Biochemist: The target is a MerR family transcriptional regulator from Porphyromonadaceae: MARRLFHRIKEVAHQLGEPVSTIRYWESVFPQISPQTTPKGVRQYTEKDIETFRAIRYLLREKGMTIEGAISQLNIKKTSLELRSDTLCQLRQIRHQLQALREALD

The starting antibody Fv, numbered sequentially along each chain, is: VH: QVQLVESGGGLVQPGGSLRLSCAASGLTSSDPSSNWVRQAPGKGLEWVSVIFKTGDTYYADSVKGRFTISRHNSKNTLYLEMNSLRPEDTAVYYCARGRRFSYVGMAVWGQGTTVTVSS VL: DIQLTQSPSSLSASVGDRVTITCQASQDNTYLINWYQQKPGKAPKLLIYDRKALETGVPSRFSASGSGTDFTFTISSLQPEDIATYYCQHIYFKDDLVQTFGGGTKVEIK

The predicted pose of the binder on its target:
């Protein structure tokens, strides 16, 4: 059960649709990201970390912000962005379920 | 004001080694990245290596396996250990790093240290 | 391999002219691009970072834009103090992280 609380960098990259090197880079420049590490130095990401990455991706890719602007935005609207991101995650899950159902009926 | 001062350059024979240093003043340990960039005489800029605050390191293909970037003691000093030097490594070597609010660009540069590799 | 082609390699223009420099990446994996100015005998100076952001103290006549593989740097009204070589710089994100400078553009006054 503890392993389901943490994700490895490849899974984070896959969920976000971003390269692993991008995830490492964002971690290095965004102070809002501070993942736990194992005693062997392996990074472990929580679901909260993933939602922070989703907010980062949205601000950079969809809103076209600079990294500096996105850092400032996250400090001001952290609670609102986290709630919006959680809702989007639920909606994506519902969409995938509906798409799978449609494909099964074909 | 942040200032960077490189040292350790000099004349070395091919196959030799040098260790460059870059001392920073006026900085805290919040710098997200530190870089080495070189410029051969009459040529353009060439990125050499970076170390991030996370400890992740990356190298240009031309120097992989021969050069090692590192940070020691309070992280106010950056190093480049250069081994198996070749004549094409002859250049002015700059250290460069971002400012706190310029996390993606090299906003602060030293004046450079000259490395000459020749017989 | 990712290549970064900067053009032109040199240009000559009059004071007050609009100057345009382009950088083209060989692959669409470029959203972190910076622009630098270097005067003879000096270290480079960051002008524009993160595609479009002006560094502190940089005059507003400097601007940059672009997306995908094509990026443009503009001096809206060339001044005598703008004589320099200009470089674009990319950060590429693959299995590894690689940084690349363009070949440079030498800007001179007619």

Structural biologist: Every structure and outcome here comes from prediction, not measurement.

Biochemist: What happens with heavy-chain F101L and light-chain K52G?

Structural biologist: F101 grazes target E68, while K52 rests against target T66 and hydrogen-bonds to the G64 backbone. Computed binding drops sharply. The mutant cannot be placed reliably on the target, so contacts offer no explanation.

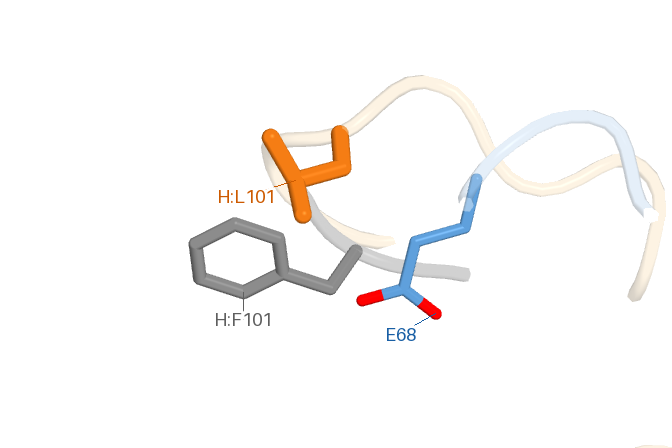
Heavy-chain F101L near target E68, with the old side chain gray, the new one orange and target residues blue. Throughout, dashed lines are the polar contacts of just the one model drawn; the text follows the consensus of the predictions, so the two can differ.

Biochemist: How about heavy-chain V104N with light-chain Y31Q?

Structural biologist: V104 touches target Y25 and I67, and Y31 both packs against and hydrogen-bonds to target R61. Predicted binding is essentially unchanged, and the parent sequence stays. N104 hydrogen-bonds to target Y25 and Q31 to R61, so polar contacts may offset the lost packing.

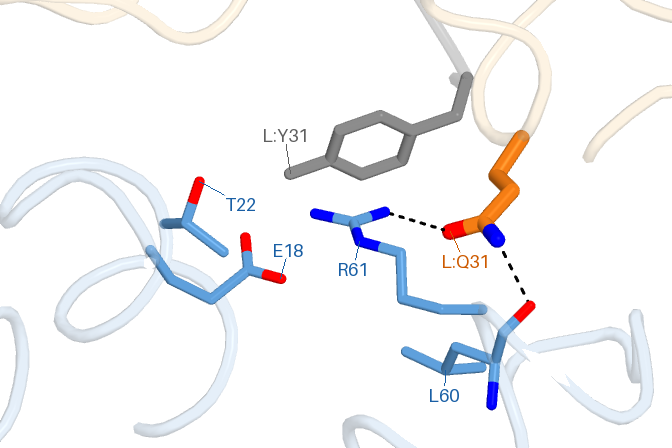
Light-chain Y31Q with target E18, T22, L60 and R61.

Biochemist: And heavy-chain F52Y plus light-chain F93L?

Structural biologist: F52 lies against target Y25 and S28, and F93 covers target S21, T22 and Y25. The predicted effect is negative. Y52 keeps its partners, while L93 gains a backbone hydrogen bond to target S21 but packs only against Y25. Leucine may cover this helix less well.

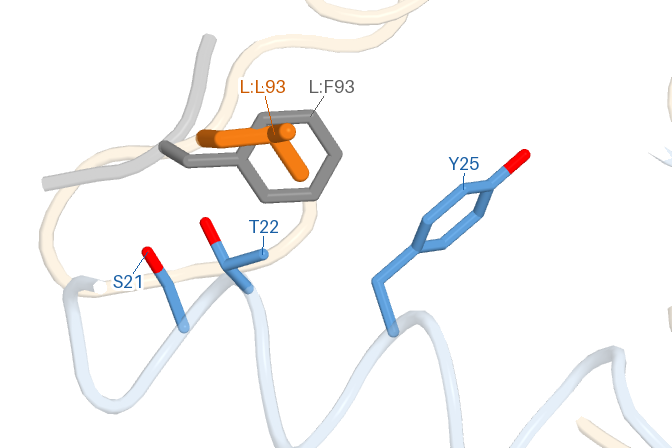
Light-chain F93L beside target S21, T22 and Y25.

Biochemist: What do heavy-chain T54F and light-chain K94G do?

Structural biologist: T54 touches target S28, and the K94 backbone hydrogen-bonds to target S21. Predicted binding is improved, and this mutant becomes the parent sequence. F54 reaches target E27 and P35 and makes a backbone hydrogen bond to R43, while G94 keeps the S21 bond, which needs no side chain. Heavy-chain F52 and D56 also engage target R24, the latter through a salt bridge. The broader contact probably helps, though neither mutation is isolated.

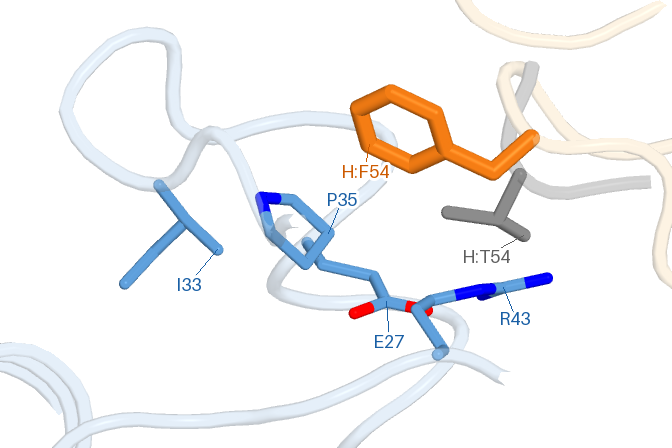
Heavy-chain T54F near target E27, P35 and R43, with the old binder laid onto the new pose.

Biochemist: From there, what about heavy-chain V104I and light-chain F93L?

Structural biologist: V104 contacts target Y25 and I67, and F93 spans target S21, T22 and Y25. There is a large predicted loss. I104 keeps both partners, while L93 loses target S21. That modest change hardly explains the size of the drop.

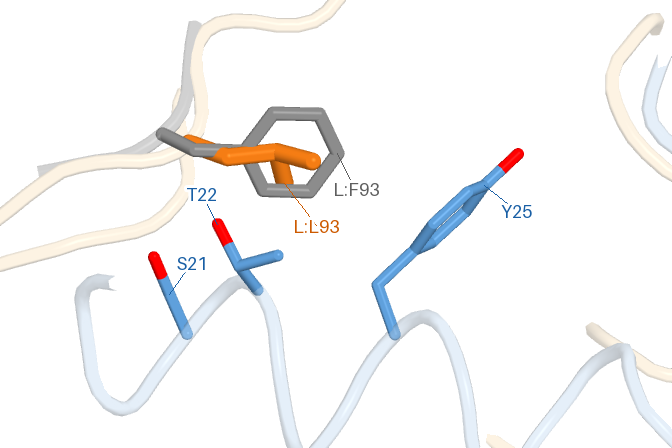
Light-chain F93L with target S21, T22 and Y25.

Biochemist: Suppose the heavy chain takes F52Y and F54N?

Structural biologist: F52 meets target R24, Y25 and S28, and F54 meets target E27, P35 and R43. The pair is computed to be very unfavorable. No dependable pose emerges, so a preference for nonpolar side chains here is only a guess.

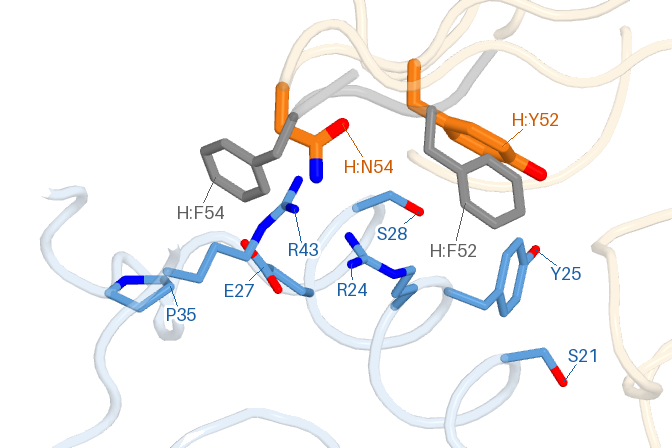
Heavy-chain F52Y and F54N among target R24, Y25, E27, S28, P35 and R43.

Biochemist: And heavy-chain F54I with light-chain R51T?

Structural biologist: F54 sits against target E27 and P35, while R51 hydrogen-bonds to the target G64 backbone. Computed binding goes down steeply. The complex is too uncertain to read, though disturbing two separate patches could be costly.

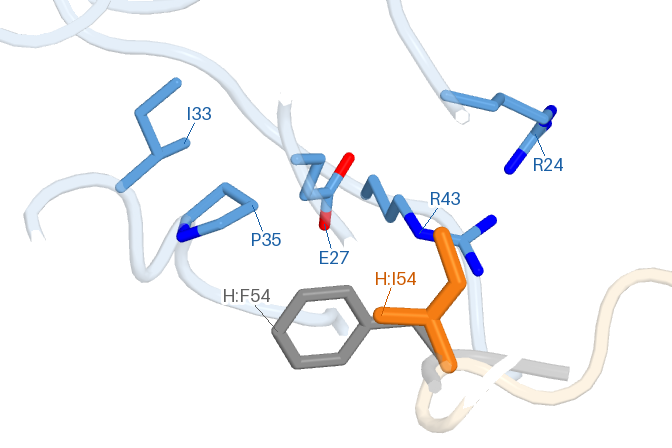
Heavy-chain F54I near target E27, P35 and R43.

Biochemist: What comes of heavy-chain D56L and S102P?

Structural biologist: D56 forms salt bridges with target R24 and R43, close to the like-charged E27, while S102 has no stable contact. Predicted binding is reduced. L56 still touches target R24, and P102 reaches target V29 and I71. Losing the salt bridges probably outweighs the new packing and any relief from repulsion.

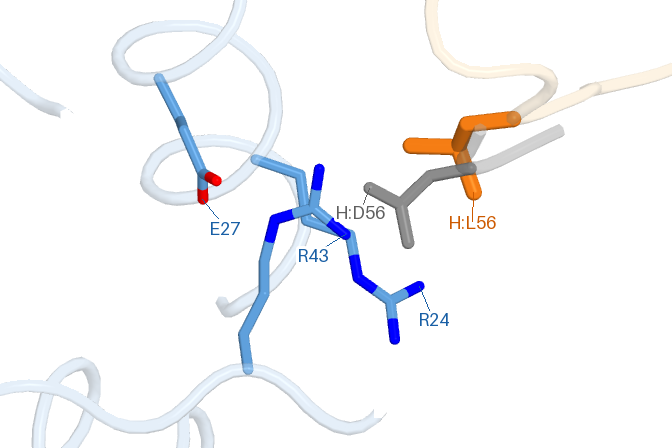
Heavy-chain D56L with target R24, E27 and R43.

Biochemist: How does heavy-chain F54G with light-chain D50E fare?

Structural biologist: F54 engages target E27, P35 and R43, while D50 touches target T66 and hydrogen-bonds to the I67 backbone. The predicted effect is strongly negative. E50 preserves its contacts, but G54 holds none steadily, and neighboring heavy-chain F52 and K53 lose some packing. Removing the ring seems the likelier cause.

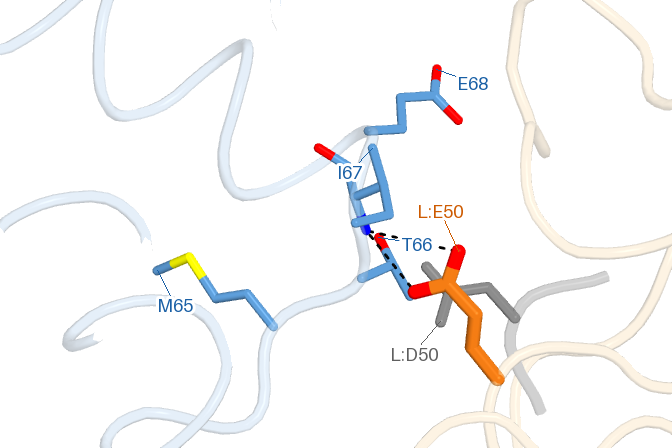
Light-chain D50E beside target M65, T66, I67 and E68.

Biochemist: What about heavy-chain K53N alone?

Structural biologist: K53 leans on target S28. Computed binding goes down. N53 only skims that serine, and heavy-chain F52 and D56 stop packing against target R24. Lysine's longer side chain may help seat the loop.

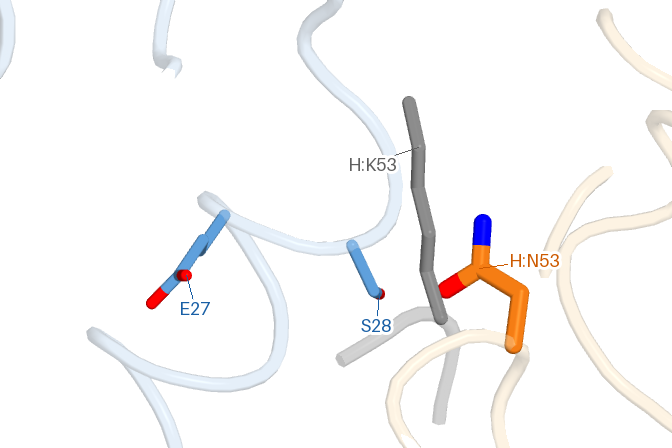
Heavy-chain K53N near target E27 and S28.

Biochemist: And light-chain D96T with L97H?

Structural biologist: Both original residues merely brush target S21. Predicted binding is greatly reduced. T96 remains marginal, H97 has no lasting contact, and heavy-chain F52 loses target R24 and S28. That suggests an indirect effect on how the loops sit together.

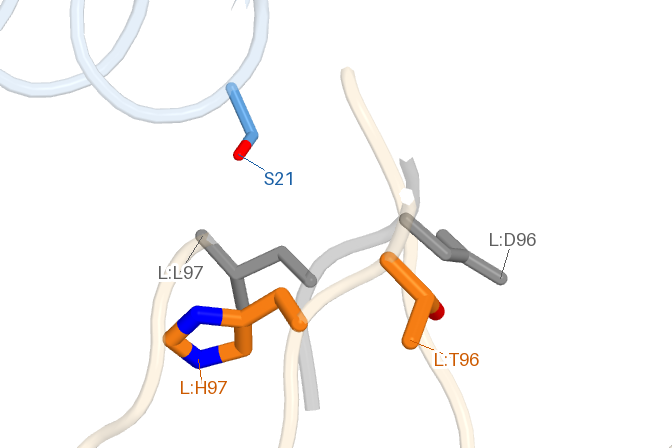
Light-chain D96T and L97H with target S21.

Biochemist: What does light-chain D50S do by itself?

Structural biologist: D50 contacts target T66 and hydrogen-bonds to the I67 backbone. The predicted loss is large. S50 keeps the packing but loses the bond, and light-chain R51 loses its bond to target G64. Aspartate and glutamate both reach the target's I67 backbone, so serine is probably too short.

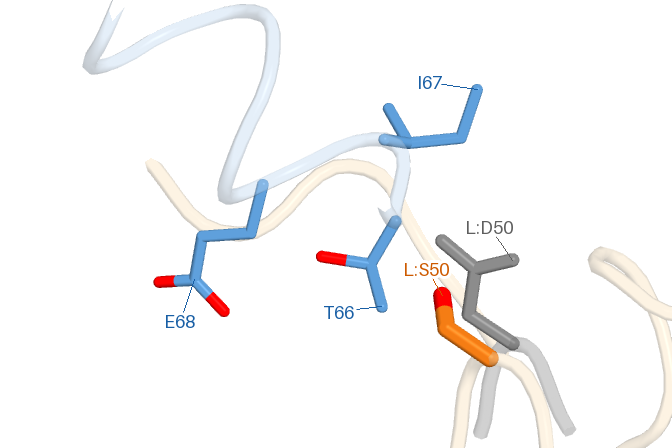
Light-chain D50S beside target T66, I67 and E68.

Biochemist: How about light-chain Y31T and F93Y?

Structural biologist: Y31 rests on target R61, and F93 on target S21, T22 and Y25. This mutant is computed to be highly unfavorable. Without a trustworthy pose, I cannot say how the missing ring or the added hydroxyl contributes.

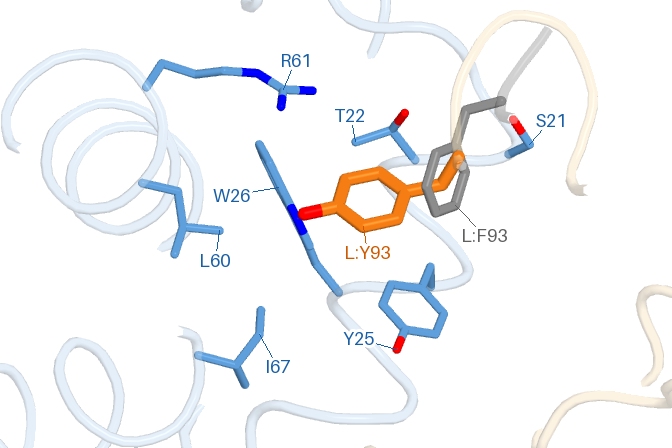
Light-chain F93Y among target S21, T22, Y25, W26 and R61.

Biochemist: And light-chain D96P?

Structural biologist: D96 makes only glancing contact with target S21. The predicted effect is negative. P96 has no consistent partner, heavy-chain F52 loses target R24, and heavy-chain P32 picks up target S28. Proline's constrained backbone may shift the neighboring loops.

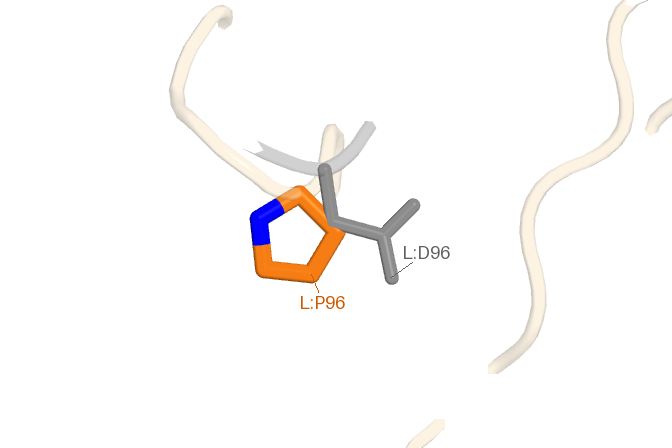
Light-chain D96P, with no target residue close enough to draw.

Biochemist: What happens with heavy-chain F52L and F101K?

Structural biologist: F52 contacts target R24, Y25 and S28, while F101 has no persistent partner. Computed binding goes up, and both mutations join the parent sequence. L52 keeps the same contacts, K101 stays unengaged, and light-chain L97 now packs against target Y25. The smaller leucine may let the chains settle around that tyrosine, but the contacts don't clearly explain the gain.

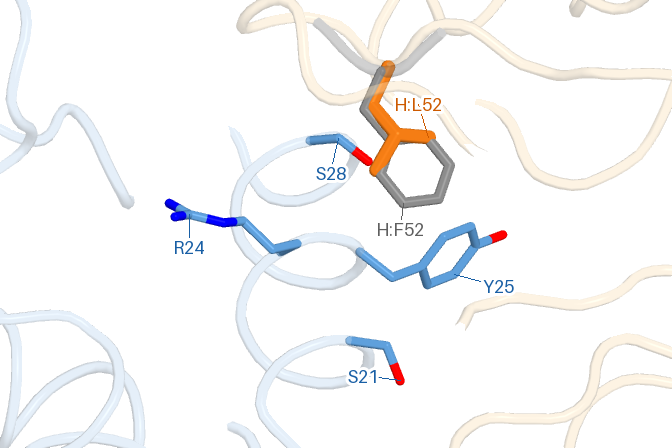
Heavy-chain F52L with target S21, R24, Y25 and S28.

Biochemist: What about heavy-chain D56S with light-chain R51V?

Structural biologist: D56 pairs with target R24 and R43, and R51 hydrogen-bonds to the target backbone at G64 and M65. Predicted binding is much reduced. S56 hydrogen-bonds to target R24 but cannot form salt bridges, and V51 has no steady contact. Both losses plausibly matter.

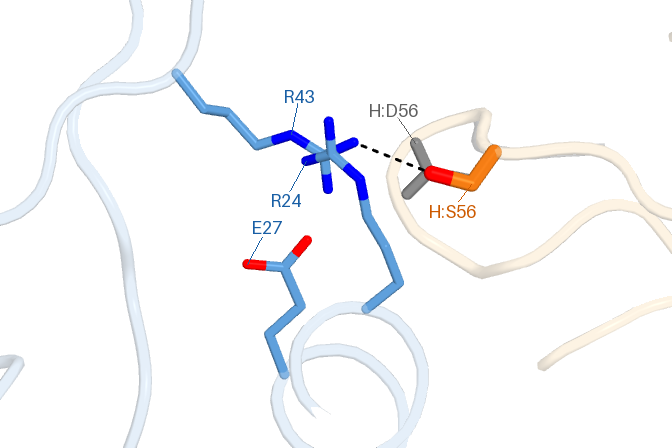
Heavy-chain D56S near target R24, E27 and R43.

Biochemist: And heavy-chain F54N with light-chain F93L?

Structural biologist: F54 covers target E27 and P35, and F93 covers target S21, T22 and Y25. The result is a steep predicted loss. N54 hydrogen-bonds to the target R24 backbone but gives up P35, while L93 retains only target Y25. The new bond apparently cannot replace the rings' broad surfaces.

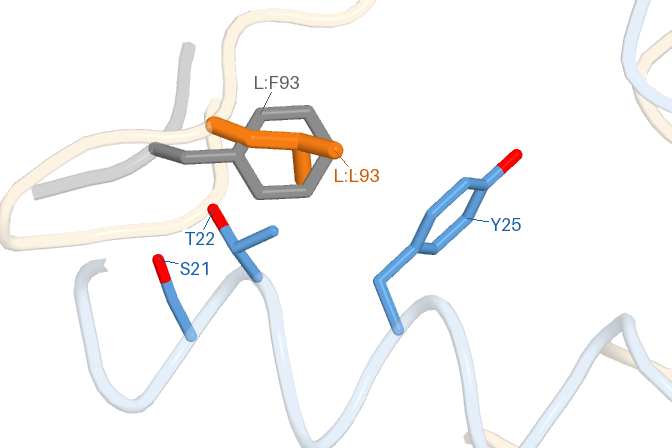
Light-chain F93L alongside target S21, T22 and Y25.

Biochemist: What does heavy-chain S33I do?

Structural biologist: S33 scarcely reaches target S28. The predicted effect is positive, and the mutation is kept. I33 packs against target Y25 and S28, probably filling space that serine leaves open. Heavy-chain K53 also gains a backbone hydrogen bond to target S28, while heavy-chain F54 and Y103 pack against target R43 and V29, respectively.

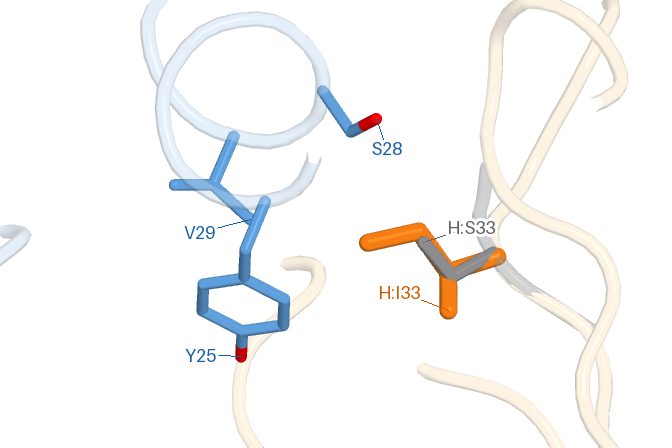
Heavy-chain S33I with target Y25, S28 and V29.

Biochemist: Which sequence comes out best overall?

Structural biologist: The one carrying heavy-chain S33I, F52L, T54F and F101K with light-chain K94G. Its modelled interface is confident, and predicted binding is greatly improved over the start: VH: QVQLVESGGGLVQPGGSLRLSCAASGLTSSDPISNWVRQAPGKGLEWVSVILKFGDTYYADSVKGRFTISRHNSKNTLYLEMNSLRPEDTAVYYCARGRRKSYVGMAVWGQGTTVTVSS VL: DIQLTQSPSSLSASVGDRVTITCQASQDNTYLINWYQQKPGKAPKLLIYDRKALETGVPSRFSASGSGTDFTFTISSLQPEDIATYYCQHIYFGDDLVQTFGGGTKVEIK

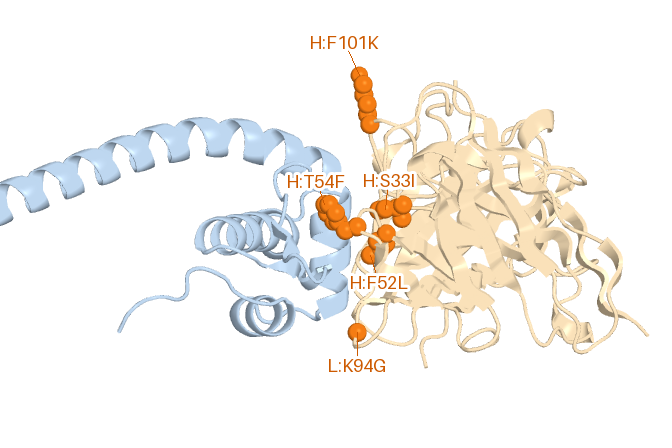
The whole final complex, with the target pale blue, the binder pale orange and side chains that differ from the start as orange spheres.

Biochemist: So what does this target want from a binder?

Structural biologist: The predictions favor nonpolar packing around target Y25, supplied by heavy-chain I33 and L52 and light-chain L32, I91, F93 and L97. On one side, they favor phenylalanine at heavy-chain 54 against target P35, aspartate at heavy-chain 56 between target R24 and R43, and the long heavy-chain K53 against target S28. On the other, they favor polar side chains that reach the target backbone at G64, M65 and I67, as light-chain D50 and R51 do.

Single mutations argue against serine at light-chain 50, asparagine at heavy-chain 53 and proline at light-chain 96. Every mutant replacing heavy-chain F54 or D56, or light-chain R51 or F93, also shows a predicted loss, so those look worth preserving, although that evidence comes only from paired mutations.